The target was a carboxymuconolactone decarboxylase family protein from Actinotignum urinale.

Target sequence: MNMSSRKPYLDKISPDTFKALLALSANVTSEAIAAGLTPEETELIKVRASQINACAYCLNVHTADARKIGVSEQKLDLLAAWREATIFSERERAIIAVAETATRTPLTAESHRELDAAQEVLGDEQFAYAQWLAVTINAFNRISILSEYPVRERK

Starting minibinder: NKKIENFLKFIVINLNDFLDDDDDDYDDDDDDDDDDDYPFWRRYLNLMYIIFAIRQLIRLLFQ

A model of the two together, with the target as the first chain:
């Protein structure tokens, strides 16, 4: 084992690259809202992807952001079991399905069917931005996991 | 307009986050060189959200 195995923080090593990615993600969120996704819907995507990837850092950040924007505590508590839970609307289920399938690659026949159904519910433009949101949060999940960013206790 | 309301809500929340200095200190060890730069990047992200939301509001109002 390498005794100096502590990982570099990608945001400290490459601050200009990380800054560009943050700006890109902010633009994606802004355009998603302009296309008709609600701020709440954008946070559902980010939380669900972070759950699947087991990114503690992003999960800590985005559950807090989701609460601030108005996502209920019950929705956050039940999101990991969204397929069985009945509290999610048709739109929310489509949004979460996009987050799920874009994160769990490679795609299966079942995930292709779920994407087709989500596209029908959301329409092409909103469907595309839901996918953009899922792609970008997956990038941050990987950065946080590979960098081993700490999660601190809140007071 | 629902989109306008969503952008105004988003701007207010991000501005409040940007102005609130006290919520982000979870670290009990001030000597830790390995801390992420969360508070710095959080403020930058808040500004980008506000800038892009204003840009979208301008597009919605003047298209």
């Amino acid at each position: 084992m390498n005794m100096s195995s502590r990982k570099p923080y990608l945001d400290k090593i490459s601050p200009d690259t990380f800054k560009a990615l943050l700006a890109l993600s902010a633009n994606v969120t802004s355009e998603a809202i302009a296309a008709g996704l609600t701020p709440e819907e954008t946070e559902l995507i980010k939380v669900r992807a972070s759950q699947i990837n087991a990114c503690a850092y992003c999960l800590n950040v985005h559950t807090a952001d989701a609460r601030k924007i108005g996502v209920s505590e019950q929705k956050l508590d039940l999101l990991a079991a969204w397929r069985e839970a009945t509290i999610f609307s048709e739109r929310e289920r489509a949004i979460i399905a996009v987050a799920e399938t874009a994160t769990r690659t490679p795609l299966t026949a079942e995930s292709h069917r779920e994407l087709d159904a989500a596209q029908e519910v959301l329409g092409d433009e909103q469907f595309a931005y839901a996918q953009w949101l899922a792609v970008t949060i997956n990038a941050f999940n990987r950065i946080s996991i590979l960098s081993e960013y700490p999660v601190r206790e809140r007071k | 307009n629902k989109k306008i309301e969503n952008f105004l809500k988003f701007i207010v929340i991000n501005l409040n986050d940007f102005l609130d200095d006290d919520d982000d200190d979870y670290d009990d060890d001030d000597d830790d060189d390995d801390d992420d730069d969360y508070p710095f990047w959080r403020r930058y992200l808040n500004l980008m959200y506000i800038i892009f939301a204003i840009r979208q509001l301008i597009r919605l109002l003047f298209q």

All structures and binding effects described here were computed, not measured.

## Candidate 1: D35R, W41N, R55N

Introducing D35R, W41N and R55N into the starting design reduced predicted binding. In binder helix 3, W41 had lain against target D11, P15, F18, K19 and L22 and hydrogen-bonded to D11. Loop residue D35 had formed a salt bridge with target R152 and a backbone hydrogen bond to K12, while binder R55 had hydrogen-bonded to target N27. None of the replacements held a stable contact. Losing the broad indole surface was a likely cause, although no substitution was tested alone.

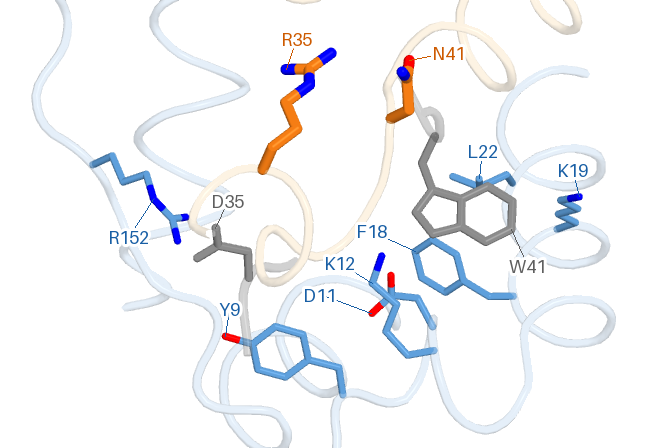
W41N and D35R, with old side chains in gray and new ones in orange, beside target Y9, D11, K12, F18, K19, L22 and R152 in blue. Each close-up shows one of several predicted models, with close polar atoms joined by dashes; the text follows the consensus of the predictions, so the two can differ.

## Candidate 2: Y26G, D37E, F52I

Y26G, D37E and F52I together gave a large predicted loss. Glycine removed the helix 2 ring that had rested on target R152, and may also have loosened that helix. In helix 3, I52 touched target A26 and S30 but lacked the phenylalanine's contact with N27 and backbone hydrogen bond to S30. A new salt bridge from binder E37 to target K12 did not compensate. Either aromatic ring, or both, may have mattered.

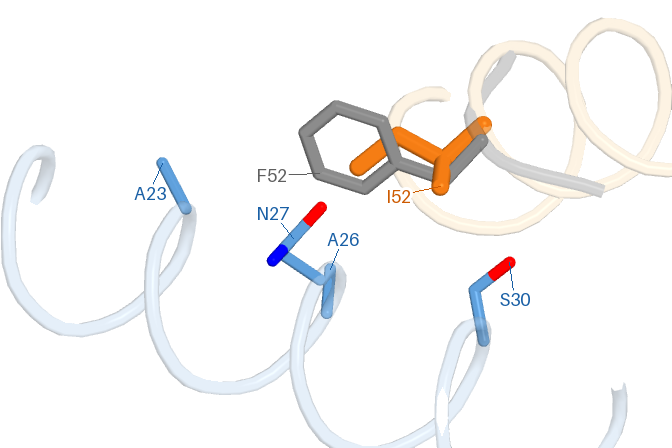
F52I beside target A23, A26, N27 and S30.

## Candidate 3: L45F

With L45F alone, in helix 3, the modelled interaction got weaker. Leucine had touched target L22, and phenylalanine reached S25 and A26 as well. However, binder Y49, a turn away, lost its contact with target A26 and its hydrogen bond to K46, meeting S30 instead. The larger ring probably gained surface at its neighbour's expense.

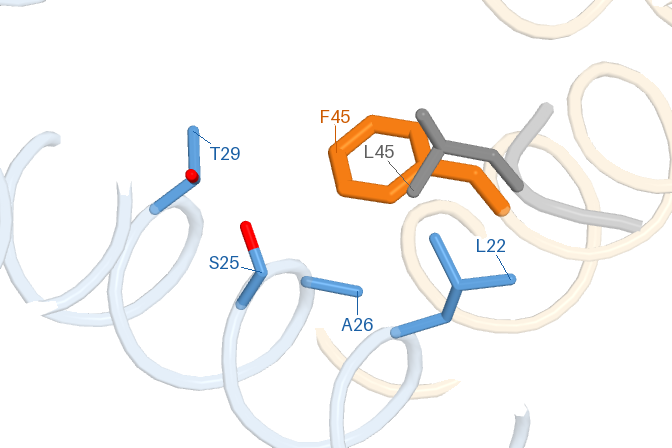
L45F with target L22, S25, A26 and T29.

## Candidate 4: Y44F, M48A, F52Y

The candidate carrying Y44F, M48A and F52Y, all in helix 3, was less likely to bind, by the model. Binder F44 preserved the contacts with target K19 and L22. Alanine at 48 gave up methionine's contact with target A23 and only grazed A26. Binder Y52 covered target A26, N27 and S30 without the earlier backbone hydrogen bond. The contacts pointed to positions 48 and 52 but could not separate them.

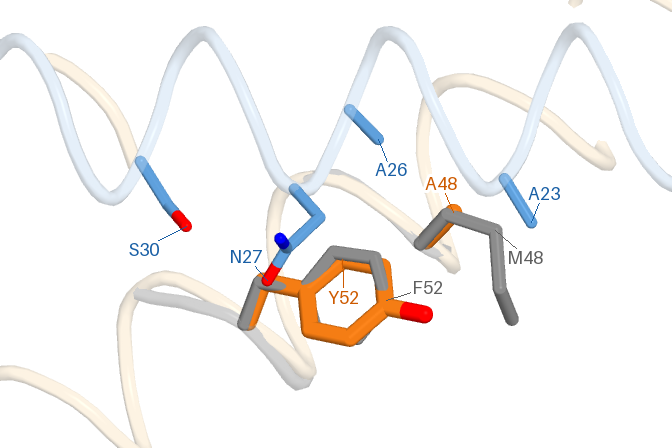
F52Y and M48A near target A23, A26, N27 and S30.

## Candidate 5: N6D

N6D, in helix 1, left predicted binding unchanged. Asparagine and aspartate are similar in shape and both rested against target P39, so this contact appeared indifferent to the added charge. The starting design remained the running best.

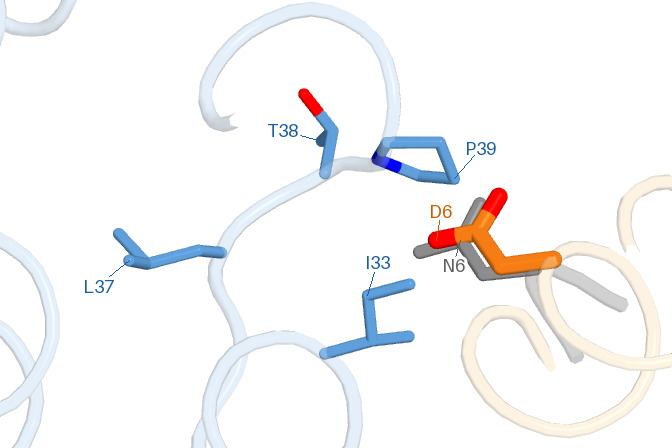
N6D near target I33, L37, T38 and P39.

## Candidate 6: F7V

F7V, in helix 1, produced a predicted gain and became part of the running best. Valine kept the phenylalanine's contacts with target I33 and A34 while dropping S30. Binder K3 shifted from target A34, where it lost a hydrogen bond, to A35 and G36. Binder Q56 gained contact with target E31, and binder I13 parted from target K68. A smaller aliphatic side chain may have let the binder's helices settle more comfortably on this patch.

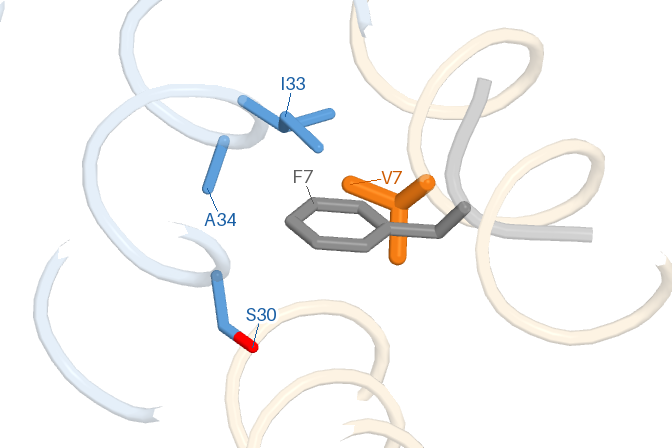
F7V facing target S30, I33 and A34.

## Candidate 7: E5K, V7L, M48Q

Adding E5K, V7L and M48Q to the new running best made no appreciable difference to predicted binding, and they were not retained. Leucine met target I33 and A34 as valine had, suggesting that either aliphatic residue suited the site. Binder position 5 stayed clear of the target, and position 48 only brushed target A23 and A26 before and after.

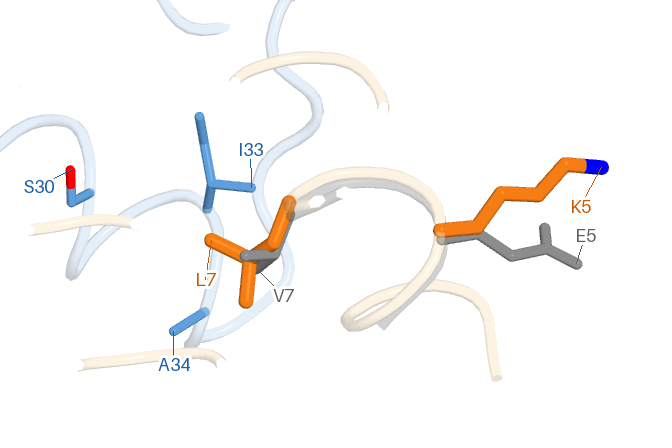
V7L and E5K, shown with target S30, I33 and A34.

## Candidate 8: K9E, D34Y, R55K

The modelled interaction held steady with K9E, D34Y and R55K, which were not carried forward. Binder position 9 lost its salt bridge to target E40 and its hydrogen bond to the I69 backbone, and position 55 lost its bond to target N27. In the loop, Y34 lay against target P150 and R152, whereas aspartate had engaged R6 and Y9. New contacts also formed with target R154 and K155. Either gains offset losses, or the lost polar contacts contributed little.

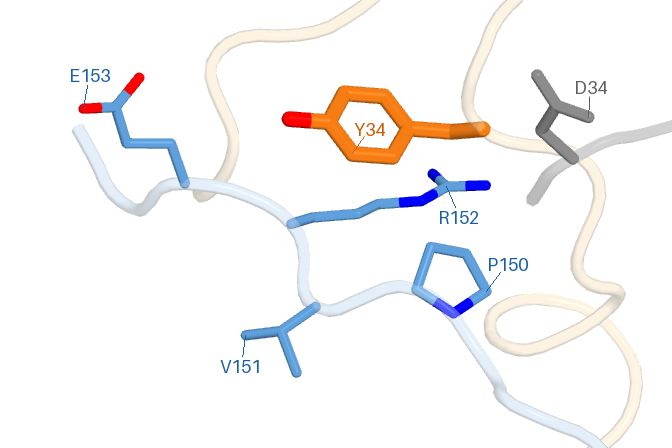
D34Y near target P150, V151, R152 and E153, with the old binder superimposed on the new pose.

## Candidate 9: I13F

Predicted binding was unchanged by I13F in helix 1, so isoleucine stayed. The ring extended the existing contact with target I69 to D65 and K68, and binder D25 and D27 formed main-chain hydrogen bonds with target K155 and E153. The contacts did not explain why these additions brought no benefit.

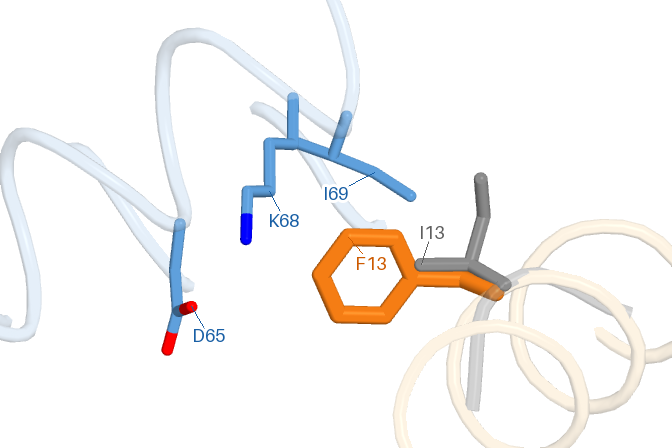
I13F beside target D65, K68 and I69.

## Candidate 10: D25E

D25E, in helix 2, gave neither a predicted gain nor a loss and was set aside. A glancing contact with target K155 became a hydrogen bond between the two backbones. Such a bond does not use the side chain, and the substitution preserved the charge, consistent with a neutral result.

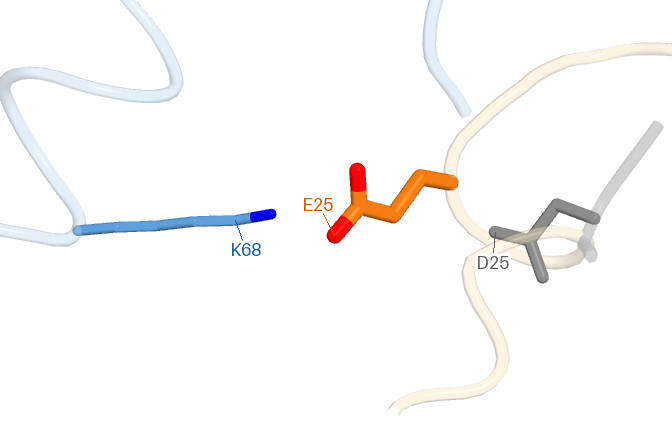
D25E with target K68, the old binder overlaid on the new pose.

## Candidate 11: I54T

With I54T, the design was about as likely to bind, by the model, and the running best stood. Neither residue at this helix 3 position engaged the target, which probably explained why a smaller, more polar side chain was tolerated.

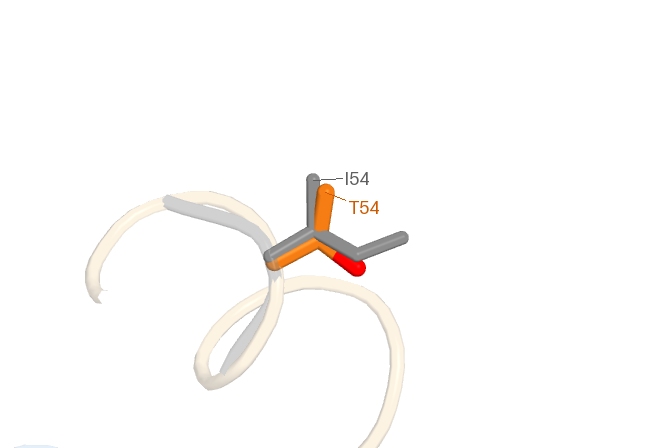
I54T, with no target residue near enough to be drawn.

## Candidate 12: R59T

R59T left the modelled interaction much as it was and was not adopted. The arginine, late in helix 3, had only skimmed target E31, and threonine made no lasting contact. Opposite charges so loosely associated apparently contributed little.

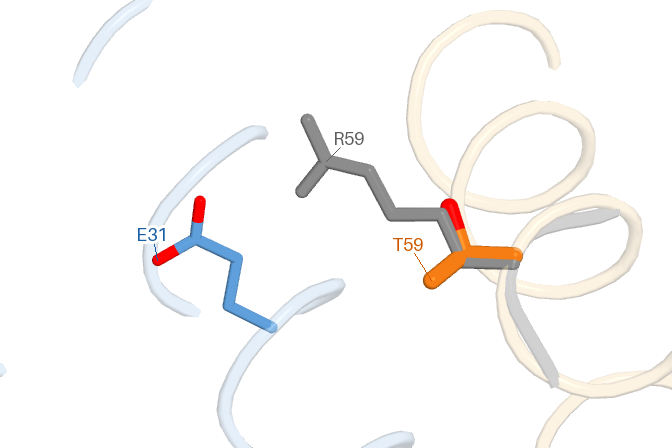
R59T near target E31.

## Candidate 13: D25E, Y49Q, Q56E

D25E, Y49Q and Q56E improved predicted binding, and all three joined F7V in the running best. Binder Q49 kept tyrosine's contact with target A26, gave up those with T29 and K46, and gained a backbone hydrogen bond to S30. Binder E56 still lay against target S30, E31 and A34, now sharing the charge of E31, while binder R55 formed a salt bridge with that same glutamate, possibly offsetting the repulsion. Since D25E had been neutral alone and made no stable contact here, the gain probably arose from position 49, position 56 or the combination.

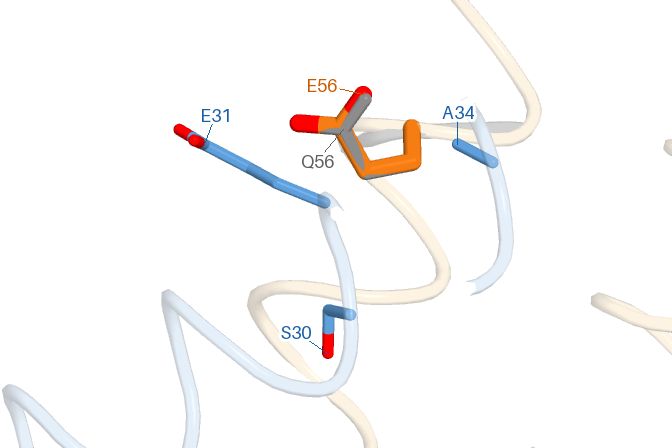
Q56E facing target S30, E31 and A34.

## Candidate 14: D32S

The loop substitution D32S had no clear effect on predicted binding and was not kept. Aspartate had been in marginal contact with target R6 and serine stood clear of the target, so there seemed to be little to lose.

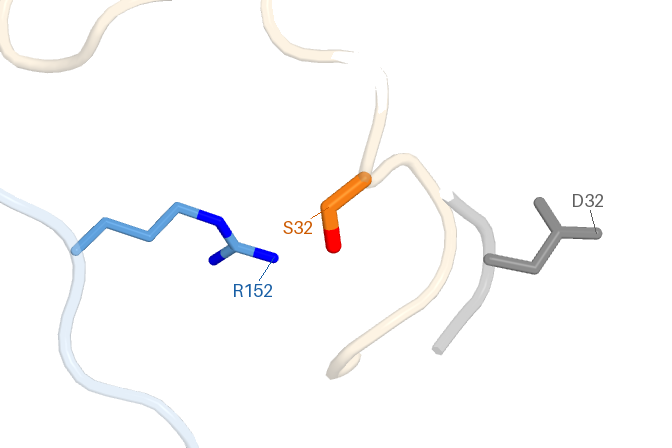
D32S near target R152, with the old binder superimposed on the new pose.

## Candidate 15: K3D, D17A, D35S

K3D, D17A and D35S left predicted binding level with the running best, which was retained. In helix 1, position 3 loosened its contact with target A35 and G36. Alanine at 17 removed both a salt bridge to target K68 and a like-charge approach to D65, effects that may have cancelled. In the loop, S35 made a backbone hydrogen bond to target K12, and its neighbours gained bonds to target Y9 and Y57.

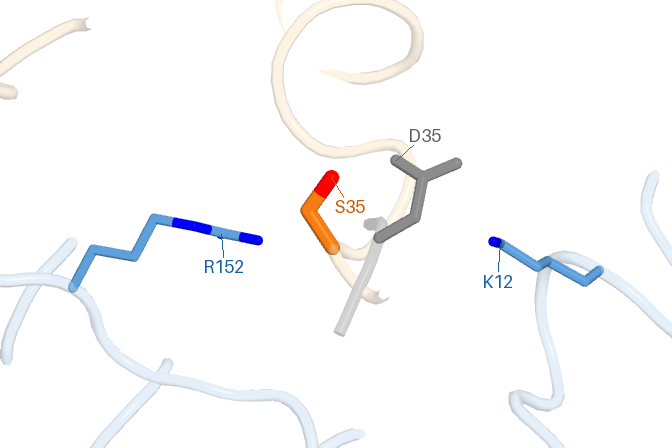
D35S with target K12 and R152.

## Candidate 16: K9Y

After K9Y, the modelled interaction was neither stronger nor weaker, and lysine remained. Tyrosine preserved the contact with target I69 and the hydrogen bond to its backbone, while exchanging the E40 salt bridge for contact with P39. A positive charge therefore seemed dispensable at this helix 1 position.

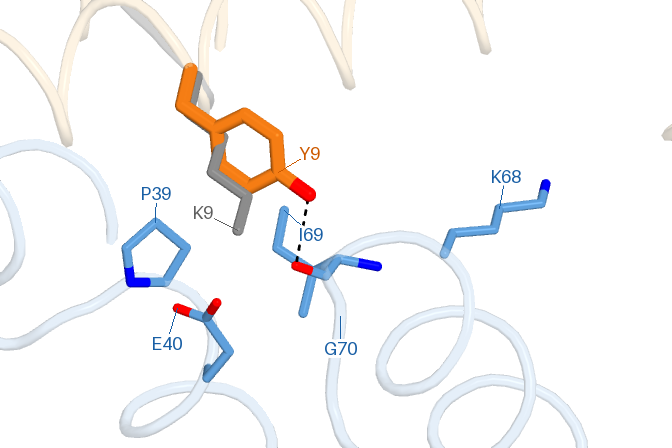
K9Y among target P39, E40, K68, I69 and G70.

## Candidate 17: D35L, R42E, E56R

Combining D35L, R42E and E56R led to a predicted loss. The charge reversal at binder position 42 broke a salt bridge to target D65. Binder R56 touched target E31 and A34 but formed no salt bridge, and its neighbour R55 lost its bonds to both target N27 and E31. Adjacent arginines may have interfered with each other, although the combination left the cause uncertain. In the loop, L35 made a backbone hydrogen bond to target K12, as serine had.

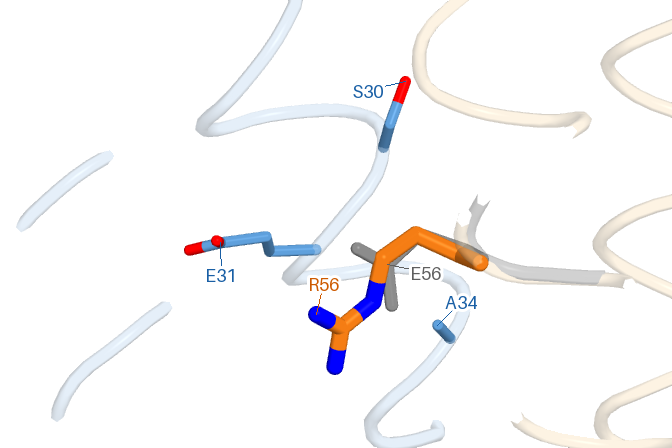
E56R beside target S30, E31 and A34.

## The resulting design and what the target favored

Candidate 13 was the best overall. It carried F7V, D25E, Y49Q and Q56E, and showed a large predicted gain over the start, with a confidently modelled interface.

Final sequence: NKKIENVLKFIVINLNDFLDDDDDEYDDDDDDDDDDDYPFWRRYLNLMQIIFAIRELIRLLFQ

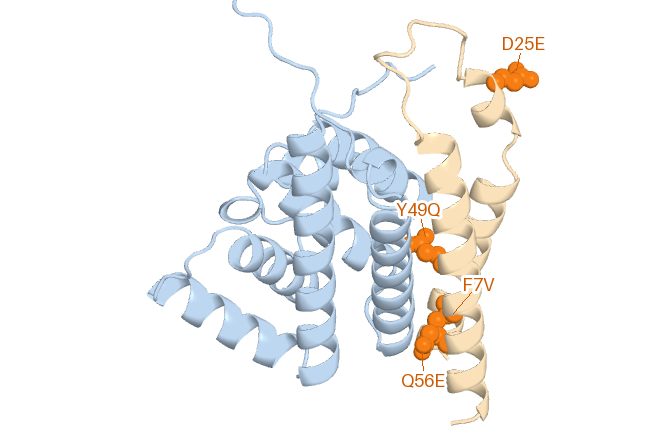
The whole final complex, with the target in pale blue, the binder in pale orange and the side chains that differ from the start as orange spheres.

The predictions favored a binder whose helix 3 presented aromatic side chains to the target: W41 on the patch formed by target D11, P15, F18, K19 and L22, a ring at position 44 beside it, and F52 over target A23, A26 and N27. Binder Y26 added a ring against target R152. Every candidate that replaced binder Y26, W41 or F52 had weaker predicted binding, though always alongside other substitutions. In helix 1, valine was preferred to phenylalanine at position 7, against target I33 and A34, and leucine appeared acceptable.

Among polar residues, the predictions favored keeping binder R42 opposite target D65, and combining binder Q49 and E56 near target S30, an arrangement in which binder R55 paired with target E31. They disfavored phenylalanine at binder position 45 and the combination that reversed the charges at 42 and 56. Single substitutions at binder positions 6, 9, 13, 25, 32, 54 and 59 made little difference, even when they added contacts. A new contact was thus a poor guide to predicted binding unless its effect on neighbouring side chains was also weighed.